A Minibinder Against a DPANN PIN Domain Protein

The target was a PIN domain-containing protein from the DPANN group of archaea.

Target sequence: MDLVIDANILFAALIKKGKTEELLFKDNLHIFAPEFIFEEFEKYSSLILEKTERSKEEFEKLIEILRKRIKIISSEETEEYLIEAIKICPDKKDTDYFALALKMNCAIWSNDNTIKAKQNRIDIYSTEDLMKLI

Its binding site was largely helical and of mixed character. The acidic residues E35, E39, E76, E79 and D96 shared it with the hydroxyl groups of S75 and T78, the nonpolar F36, L82, I83, I86 and A99, and the basic K87 and K92. Of these, only E35 and F36 lay in a loop.

The binder began as this 94-residue design: SKLKKIKKKAEKELKELEKEVEEENPDLPEVKMEAIKAAMQFIARTVMMNKRKGISPEEMKARAKRRVTKNLPDIAPKEVRQKMIDFHNKFVDM

Predicted complex (target, then binder):
Amino acid sequence: MDLVIDANILFAALIKKGKTEELLFKDNLHIFAPEFIFEEFEKYSSLILEKTERSKEEFEKLIEILRKRIKIISSEETEEYLIEAIKICPDKKDTDYFALALKMNCAIWSNDNTIKAKQNRIDIYSTEDLMKLI
Amino acid sequence: SKLKKIKKKAEKELKELEKEVEEENPDLPEVKMEAIKAAMQFIARTVMMNKRKGISPEEMKARAKRRVTKNLPDIAPKEVRQKMIDFHNKFVDM
Repeated sequence: MDLVIDANILFAALIKKGKTEELLFKDNLHIFAPEFIFEEFEKYSSLILEKTERSKEEFEKLIEILRKRIKIISSEETEEYLIEAIKICPDKKDTDYFALALKMNCAIWSNDNTIKAKQNRIDIYSTEDLMKLI
Repeated sequence: SKLKKIKKKAEKELKELEKEVEEENPDLPEVKMEAIKAAMQFIARTVMMNKRKGISPEEMKARAKRRVTKNLPDIAPKEVRQKMIDFHNKFVDM
């Protein structure tokens, strides 16, 4: 199963051990993200470090592992999907994730109820939804 | 750091370019205008990443010209695409 993750899925795994981390490493899940997801992480890294229940060593090791686990897709590969992504995307901040989901023809893994409720062109799977599907 | 200063200057110039393109193209559909703005943000992010990777200015400029020429004709008018290339190349040289 191919999935695009949003930044909050990455942040959730970094903050607390649990289902998000477990799902990210399932062999039958193929995890994609836009190339700037780690720039978003850097923007919020101090806040994430303040909130994390992980040791600093665990946190840094998990980031290293996740950089290898997540397949990063360049913005060049998604640009031709921008018009359609903008048309369907409820919030402009999510355009990049929608463009990638259109390119990959796959669902977005997100716990954002707004994007789930306000459009039906791209399937939105919450963490709870994914736990039921696997 | 020097890259932080470059990024801040480029973000300011990007906002100015977005305003200029909007004012000069009042007849563009809103969806195309928003796609142009998103593409300009992609360009700016890509330059920062390529600077950190040590990609040469010449290679960065060649990649941007191919990308804008291949991917954006259905989104942006020719004049706007040229402005996007010019902004990219100015940012590369910062």

All structures and binding outcomes described here came from a model, and none was measured.

Helix 2 of the binder supplied most of the starting interface. Its V31, E34 and A38 covered the target from L82 to K92, while F42, R45, T46, M49 and R52 extended across the more acidic part. Binder R67 and N71 in helix 3 held target E79, and the loop residue I75 rested on target I83. Each step below altered the working design, the best one found up to that point, and was compared with it.

The first step was M84->I, in helix 4 of the binder, and computed binding went down. The methionine had no lasting contact with the target, and the variant could not be placed reliably, so the contacts did not explain the loss. M84 was kept.

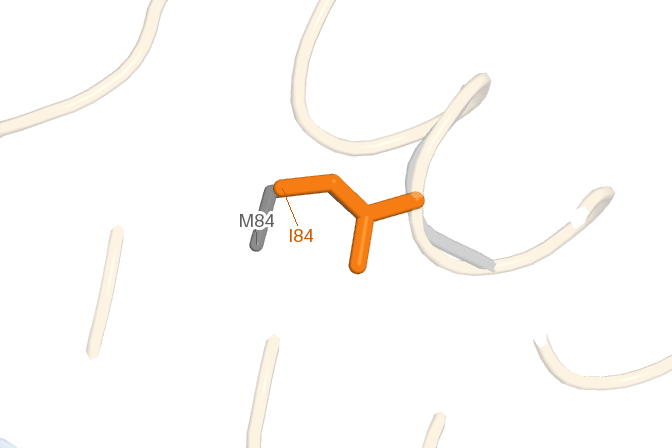
M84->I overlaid on the earlier pose, with the old side chain gray and the new one orange; target residues, blue in close-ups, were too distant to draw here. Each close-up shows one of several predicted models, with close polar atoms joined by dashes; a bond that most other predictions lack is treated as absent in the text.

Computed binding also fell with R52->I in helix 2. The arginine had formed a salt bridge with target E39, which a short, uncharged isoleucine cannot do. Loss of that pairing was a plausible cause, although the variant's position on the target was uncertain. The replacement was dropped.

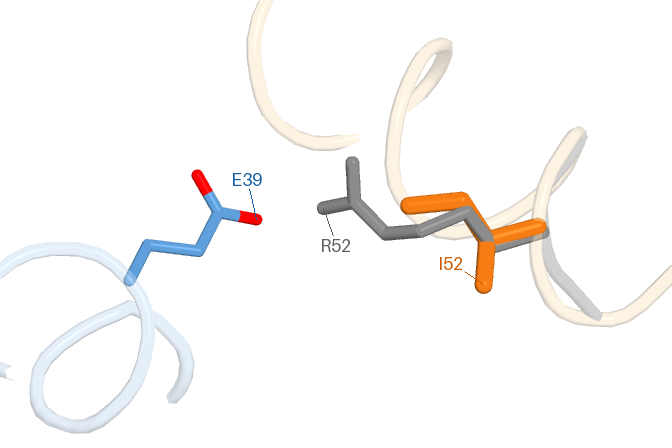
R52->I overlaid on the earlier pose, with target E39.

The next step combined R45->S in helix 2 with N71->F in helix 3, and computed binding went down. R45 had lain against target F36 and paired with D96, while N71 had hydrogen-bonded to target E79. No dependable bound structure emerged. Serine lacks arginine's reach and charge, and phenylalanine has no polar group to offer a carboxylate, so either could have been responsible. Neither was retained.

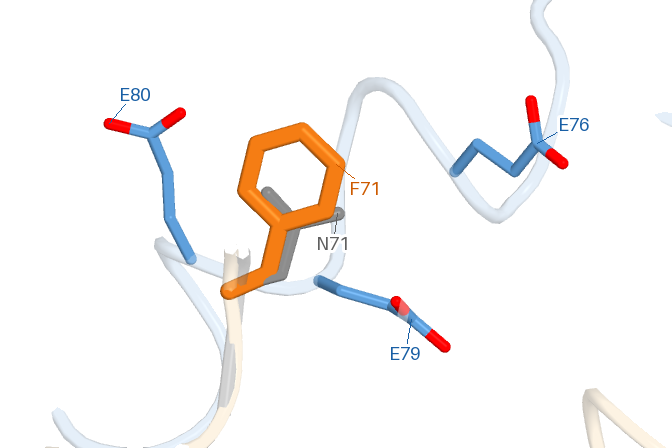
N71->F overlaid on the earlier pose, with target E76, E79 and E80.

With R63->W in helix 3, computed binding dropped, and the arginine stayed. It had no persistent partner on the target, and the tryptophan variant had no clear binding mode. Removing a positive charge near an acidic surface may have mattered, but no direct contact accounted for the result.

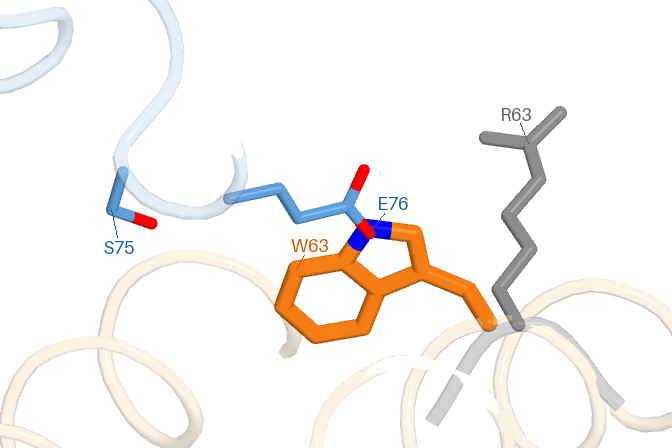
R63->W overlaid on the earlier pose, with target S75 and E76.

Pairing M49->K in helix 2 with R67->V in helix 3 sent computed binding down. M49 had leaned on target E35, and R67 had lain along target E76 and E79, forming a salt bridge with the latter. The new contacts could not be established. Since lysine would seem compatible with an acidic neighbour, the missing arginine was the likelier cause, though the effects were not separated. Both replacements were discarded.

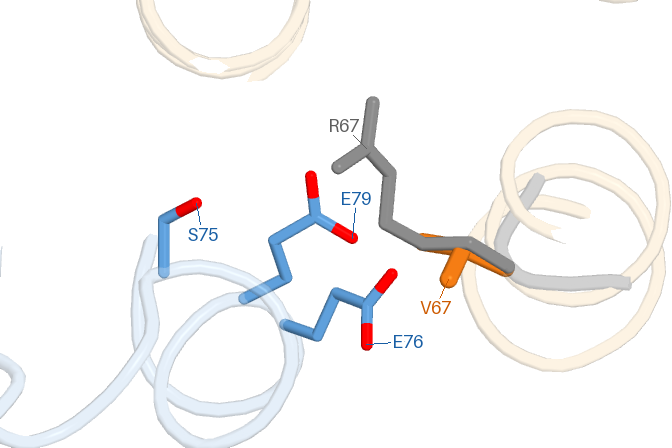
R67->V overlaid on the earlier pose, with target S75, E76 and E79.

The loop replacement I75->H lowered computed binding and was set aside. Isoleucine had made a nonpolar contact with target I83. The more polar imidazole ring probably suited that surface less well, although the modelled complex was too uncertain to show this.

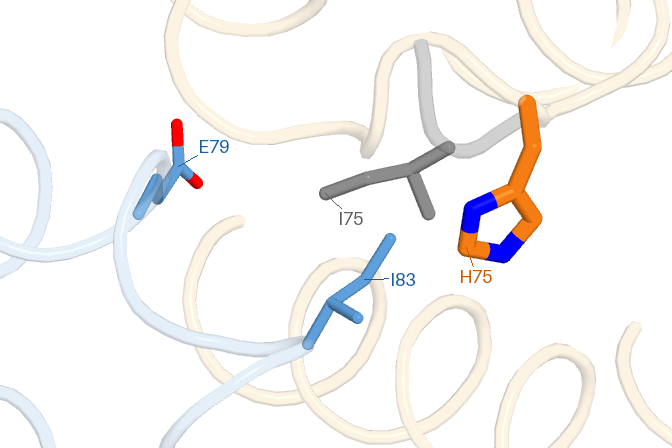
I75->H overlaid on the earlier pose, with target E79 and I83.

When M49->V was tried in helix 2, computed binding went down. Methionine had reached target E35, whereas the variant found no convincing placement. Valine is shorter, is less comfortable in a helix and offers nothing to a carboxylate, any of which might have contributed. The starting sequence remained the working design.

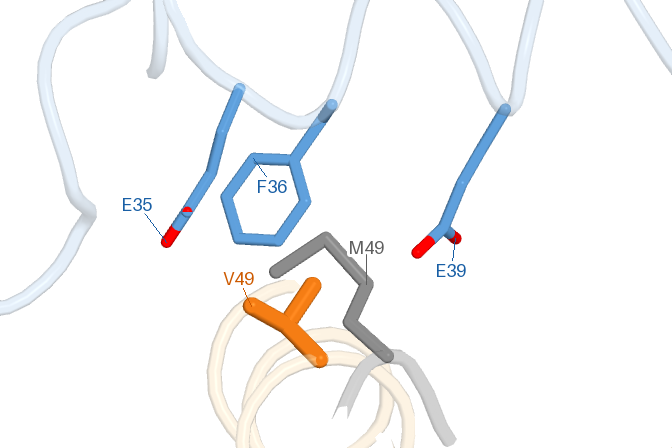
M49->V, with target E35, F36 and E39.

With Q41->K in helix 2, computed binding went up. Neither glutamine nor lysine held a regular contact with the target. Elsewhere, binder F42 lost its contact with target E79, and binder R45 lost its salt bridge to D96, so the contacts offered no explanation for the gain. Longer-range attraction between the added positive charge and the acidic site was one possibility. K41 entered the working design.

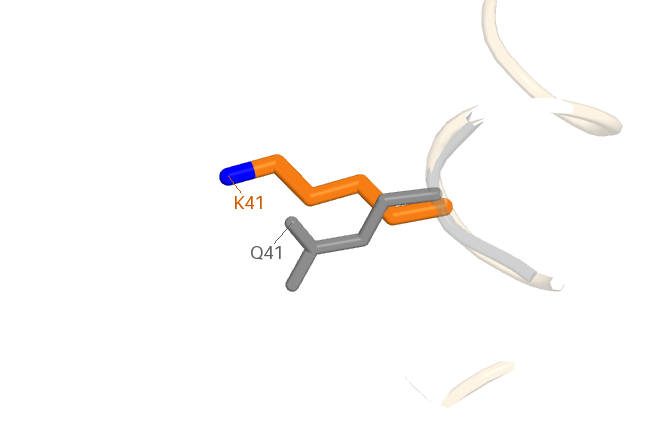
Q41->K, with no target residue near enough to draw.

K32->V and R45->S were then made together in helix 2, and computed binding fell sharply. In the working design, K32 touched target I83 and R45 lay against target F36. Lysine and arginine have long hydrocarbon stems that can cover nonpolar groups, and shortening them may have removed that cover, though the variant's contacts were unresolved. The pair was rejected. R45->S had now appeared in two losing variants, but never alone.

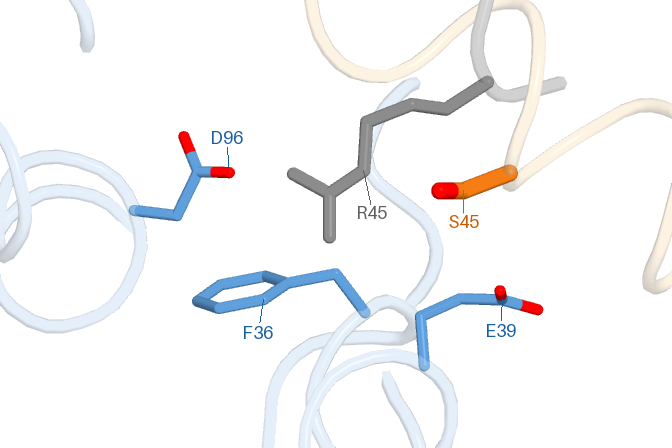
R45->S, with target F36, E39 and D96.

A35->F, also in helix 2, brought a large drop in computed binding. The alanine had only grazed target L82, I83 and I86, and the phenylalanine variant could not be seated with confidence. Although these neighbours were hydrophobic, the helix probably ran too close to them to admit an aromatic ring. A35 was kept.

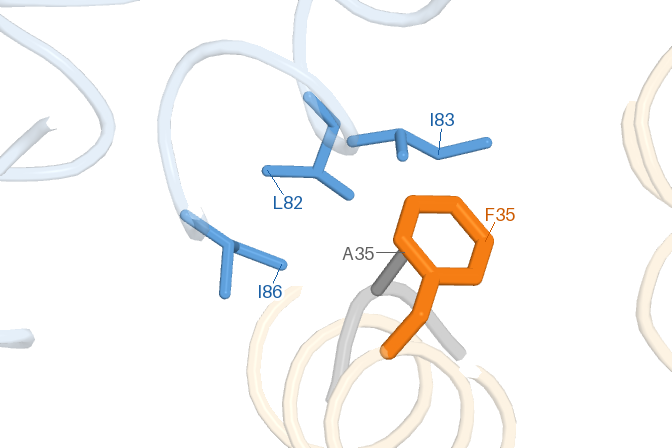
A35->F, with target L82, I83 and I86.

The following step joined V31->Q with E34->W in helix 2, and computed binding went far down. V31 had nestled against target I83, I86 and K87, while E34 had touched I86 and formed a salt bridge with K92. No trustworthy arrangement was obtained for the variant. A polar amide on the hydrophobic patch, the lost charge pair or the bulk of tryptophan could each have hurt, and neither replacement was carried forward.

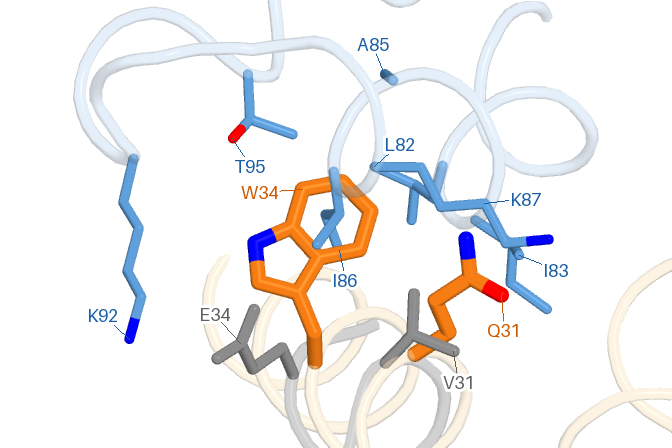
V31->Q and E34->W overlaid on the earlier pose, with target residues including I83, I86, K87 and K92.

After P73->K, in a binder loop, computed binding declined. Neither residue engaged the target steadily, and binder R45 even regained its salt bridge with target D96, so the contacts left the decline unexplained. Proline may have helped to shape the loop, and it was retained. Added positive charge was evidently not favored everywhere.

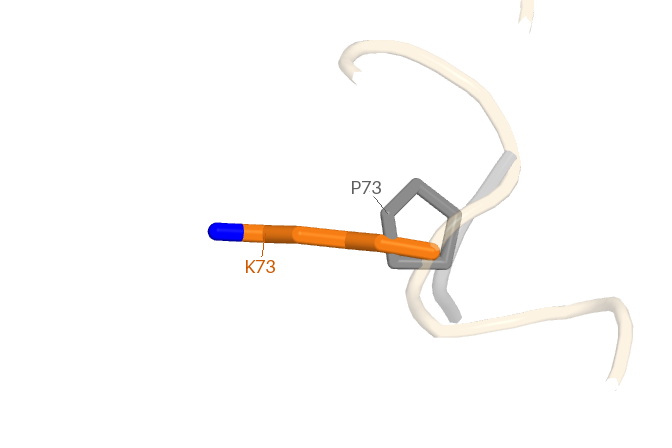
P73->K, with no target residue near enough to draw.

E34->I in helix 2, together with R67->E in helix 3, drove computed binding steeply down. E34 had paired with target K92, and R67 had paired with target E79 while hydrogen-bonding to S75. The variant's binding mode was unclear, but it could form neither original salt bridge, and a glutamate at position 67 would be expected to repel target E76 and E79. The working design stayed as it was.

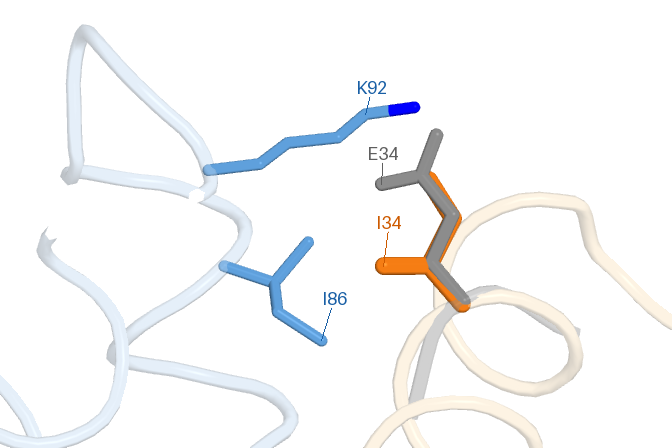
E34->I overlaid on the earlier pose, with target I86 and K92.

Computed binding rose with I43->L in helix 2. Neither side chain made sustained contact with the target, so the interface gave no direct reason. Leucine favors helices more than the beta-branched isoleucine does, and it may have steadied the main binding helix or improved the binder's internal packing. L43 joined K41 in the working design.

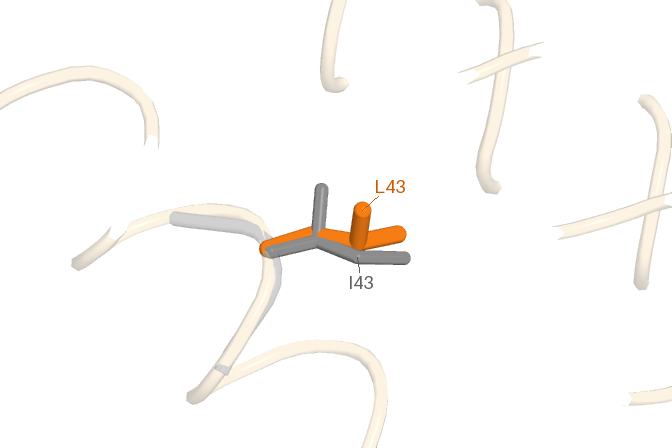
I43->L, with no target residue near enough to draw.

The combination of E34->G and R52->H in helix 2 took computed binding down by a wide margin. The original residues had formed salt bridges far apart along the helix, E34 with target K92 and R52 with target E39. Glycine has no side chain to offer and tends to loosen helices, while histidine is short and mostly neutral. Both pairings were presumably lost, although no reliable complex was available to confirm it. The replacements were abandoned.

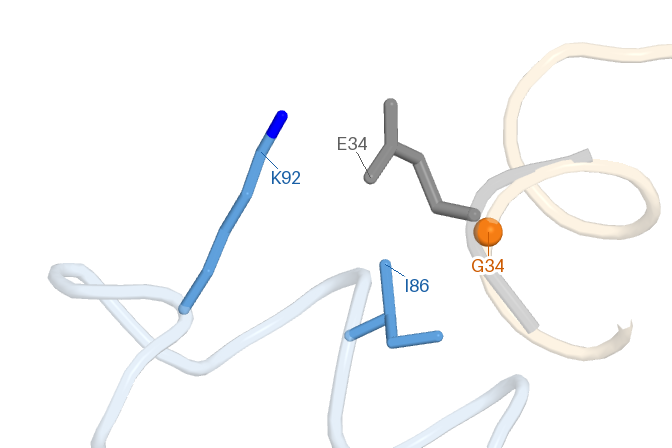
E34->G overlaid on the earlier pose, with target I86 and K92.

E34->H was tried alone, and computed binding again went down heavily. Glutamate had lain against target I86 and K92 and paired with the lysine's charge, whereas the histidine variant had no well-defined placement. This step isolated position 34, showing that a change there was sufficient for a large predicted loss. A need for negative charge opposite K92 would also fit the tryptophan, isoleucine and glycine variants. E34 remained.

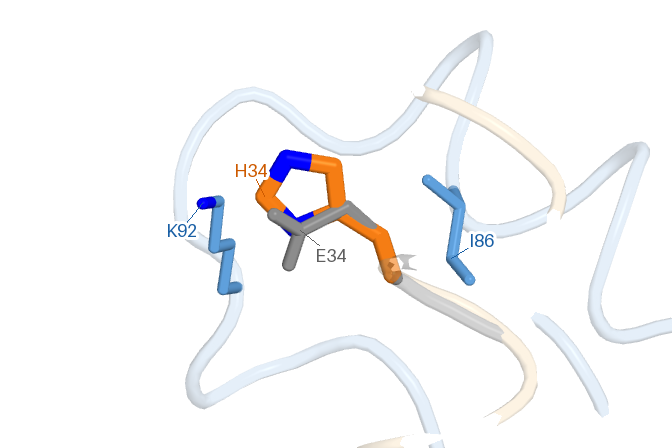
E34->H overlaid on the earlier pose, with target I86 and K92.

F42->R and M49->R were made together in helix 2, and computed binding went up greatly. F42 had rested against target F36, S75, L82 and D96, placing a nonpolar ring beside a carboxylate. R42 gave up F36 but still touched S75 and L82, and it added hydrogen bonds to T78 and the backbone of S75, along with a salt bridge to D96. M49 had by then only brushed target E35 and E39, whereas R49 formed a salt bridge with E35 and hydrogen-bonded to its backbone. Binder K32 also regained contact with target I83.

Arginine probably suited these positions because its stem can preserve some packing while its guanidinium group meets both carboxylates and neutral oxygen atoms. Neither replacement was tested alone, so the gain belonged to the pair, and both entered the working design.

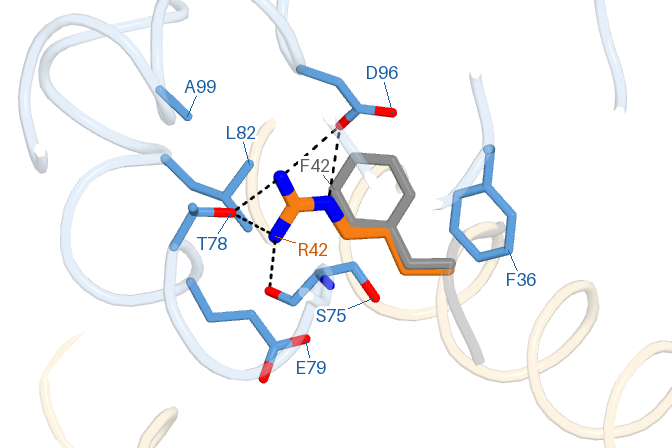
F42->R, with target residues including F36, S75, T78, L82 and D96.

A38->V in helix 2 left computed binding essentially unchanged. Alanine had scarcely reached target L82, while valine settled against it, and binder R52 recovered a salt bridge with target E39 that the working design lacked. These added contacts brought no clear predicted benefit, and A38 was kept.

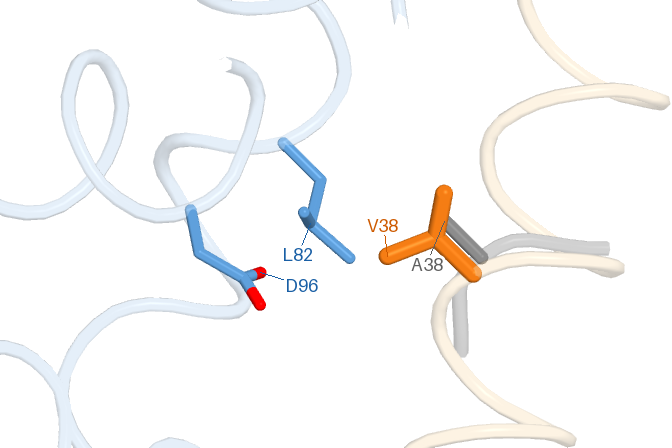
A38->V, with target L82 and D96.

The best design overall carried Q41->K, F42->R, I43->L and M49->R. Its computed binding was far above that of the starting design, and its interface was predicted with confidence.

Final sequence: SKLKKIKKKAEKELKELEKEVEEENPDLPEVKMEAIKAAMKRLARTVMRNKRKGISPEEMKARAKRRVTKNLPDIAPKEVRQKMIDFHNKFVDM

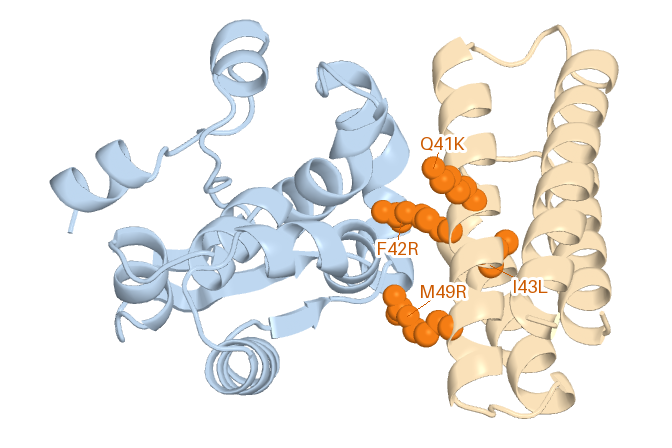
The whole final complex, with the target pale blue, the binder pale orange and the side chains that differ from the start shown as orange spheres.

Taken together, the predictions favored a binder that met the acidic part of this target with long, positive, hydrogen-bonding side chains. In the best design, binder R42 engaged target D96, S75 and T78, R49 engaged E35, and R45 covered F36 while pairing with E39. From helix 3, R67 and the polar N71 held target E76 and E79. The hydrophobic patch around target I83 and I86 was best served by nonpolar V31 and I75, the stem of K32 and a small residue at position 35, with binder E34 alongside to pair with target K92. Position 38 accepted alanine or valine, and K41 and L43 were favored without steady target contact.

The predictions weighed most clearly against a bulky ring at binder position 35 and the loss of glutamate at 34. They also disfavored valine at 49, isoleucine at 52, histidine at 75 and every combination that removed R45 or R67. Lack of a target contact did not make a position safe to change, since the replacements at R63, P73 and M84 each lowered computed binding.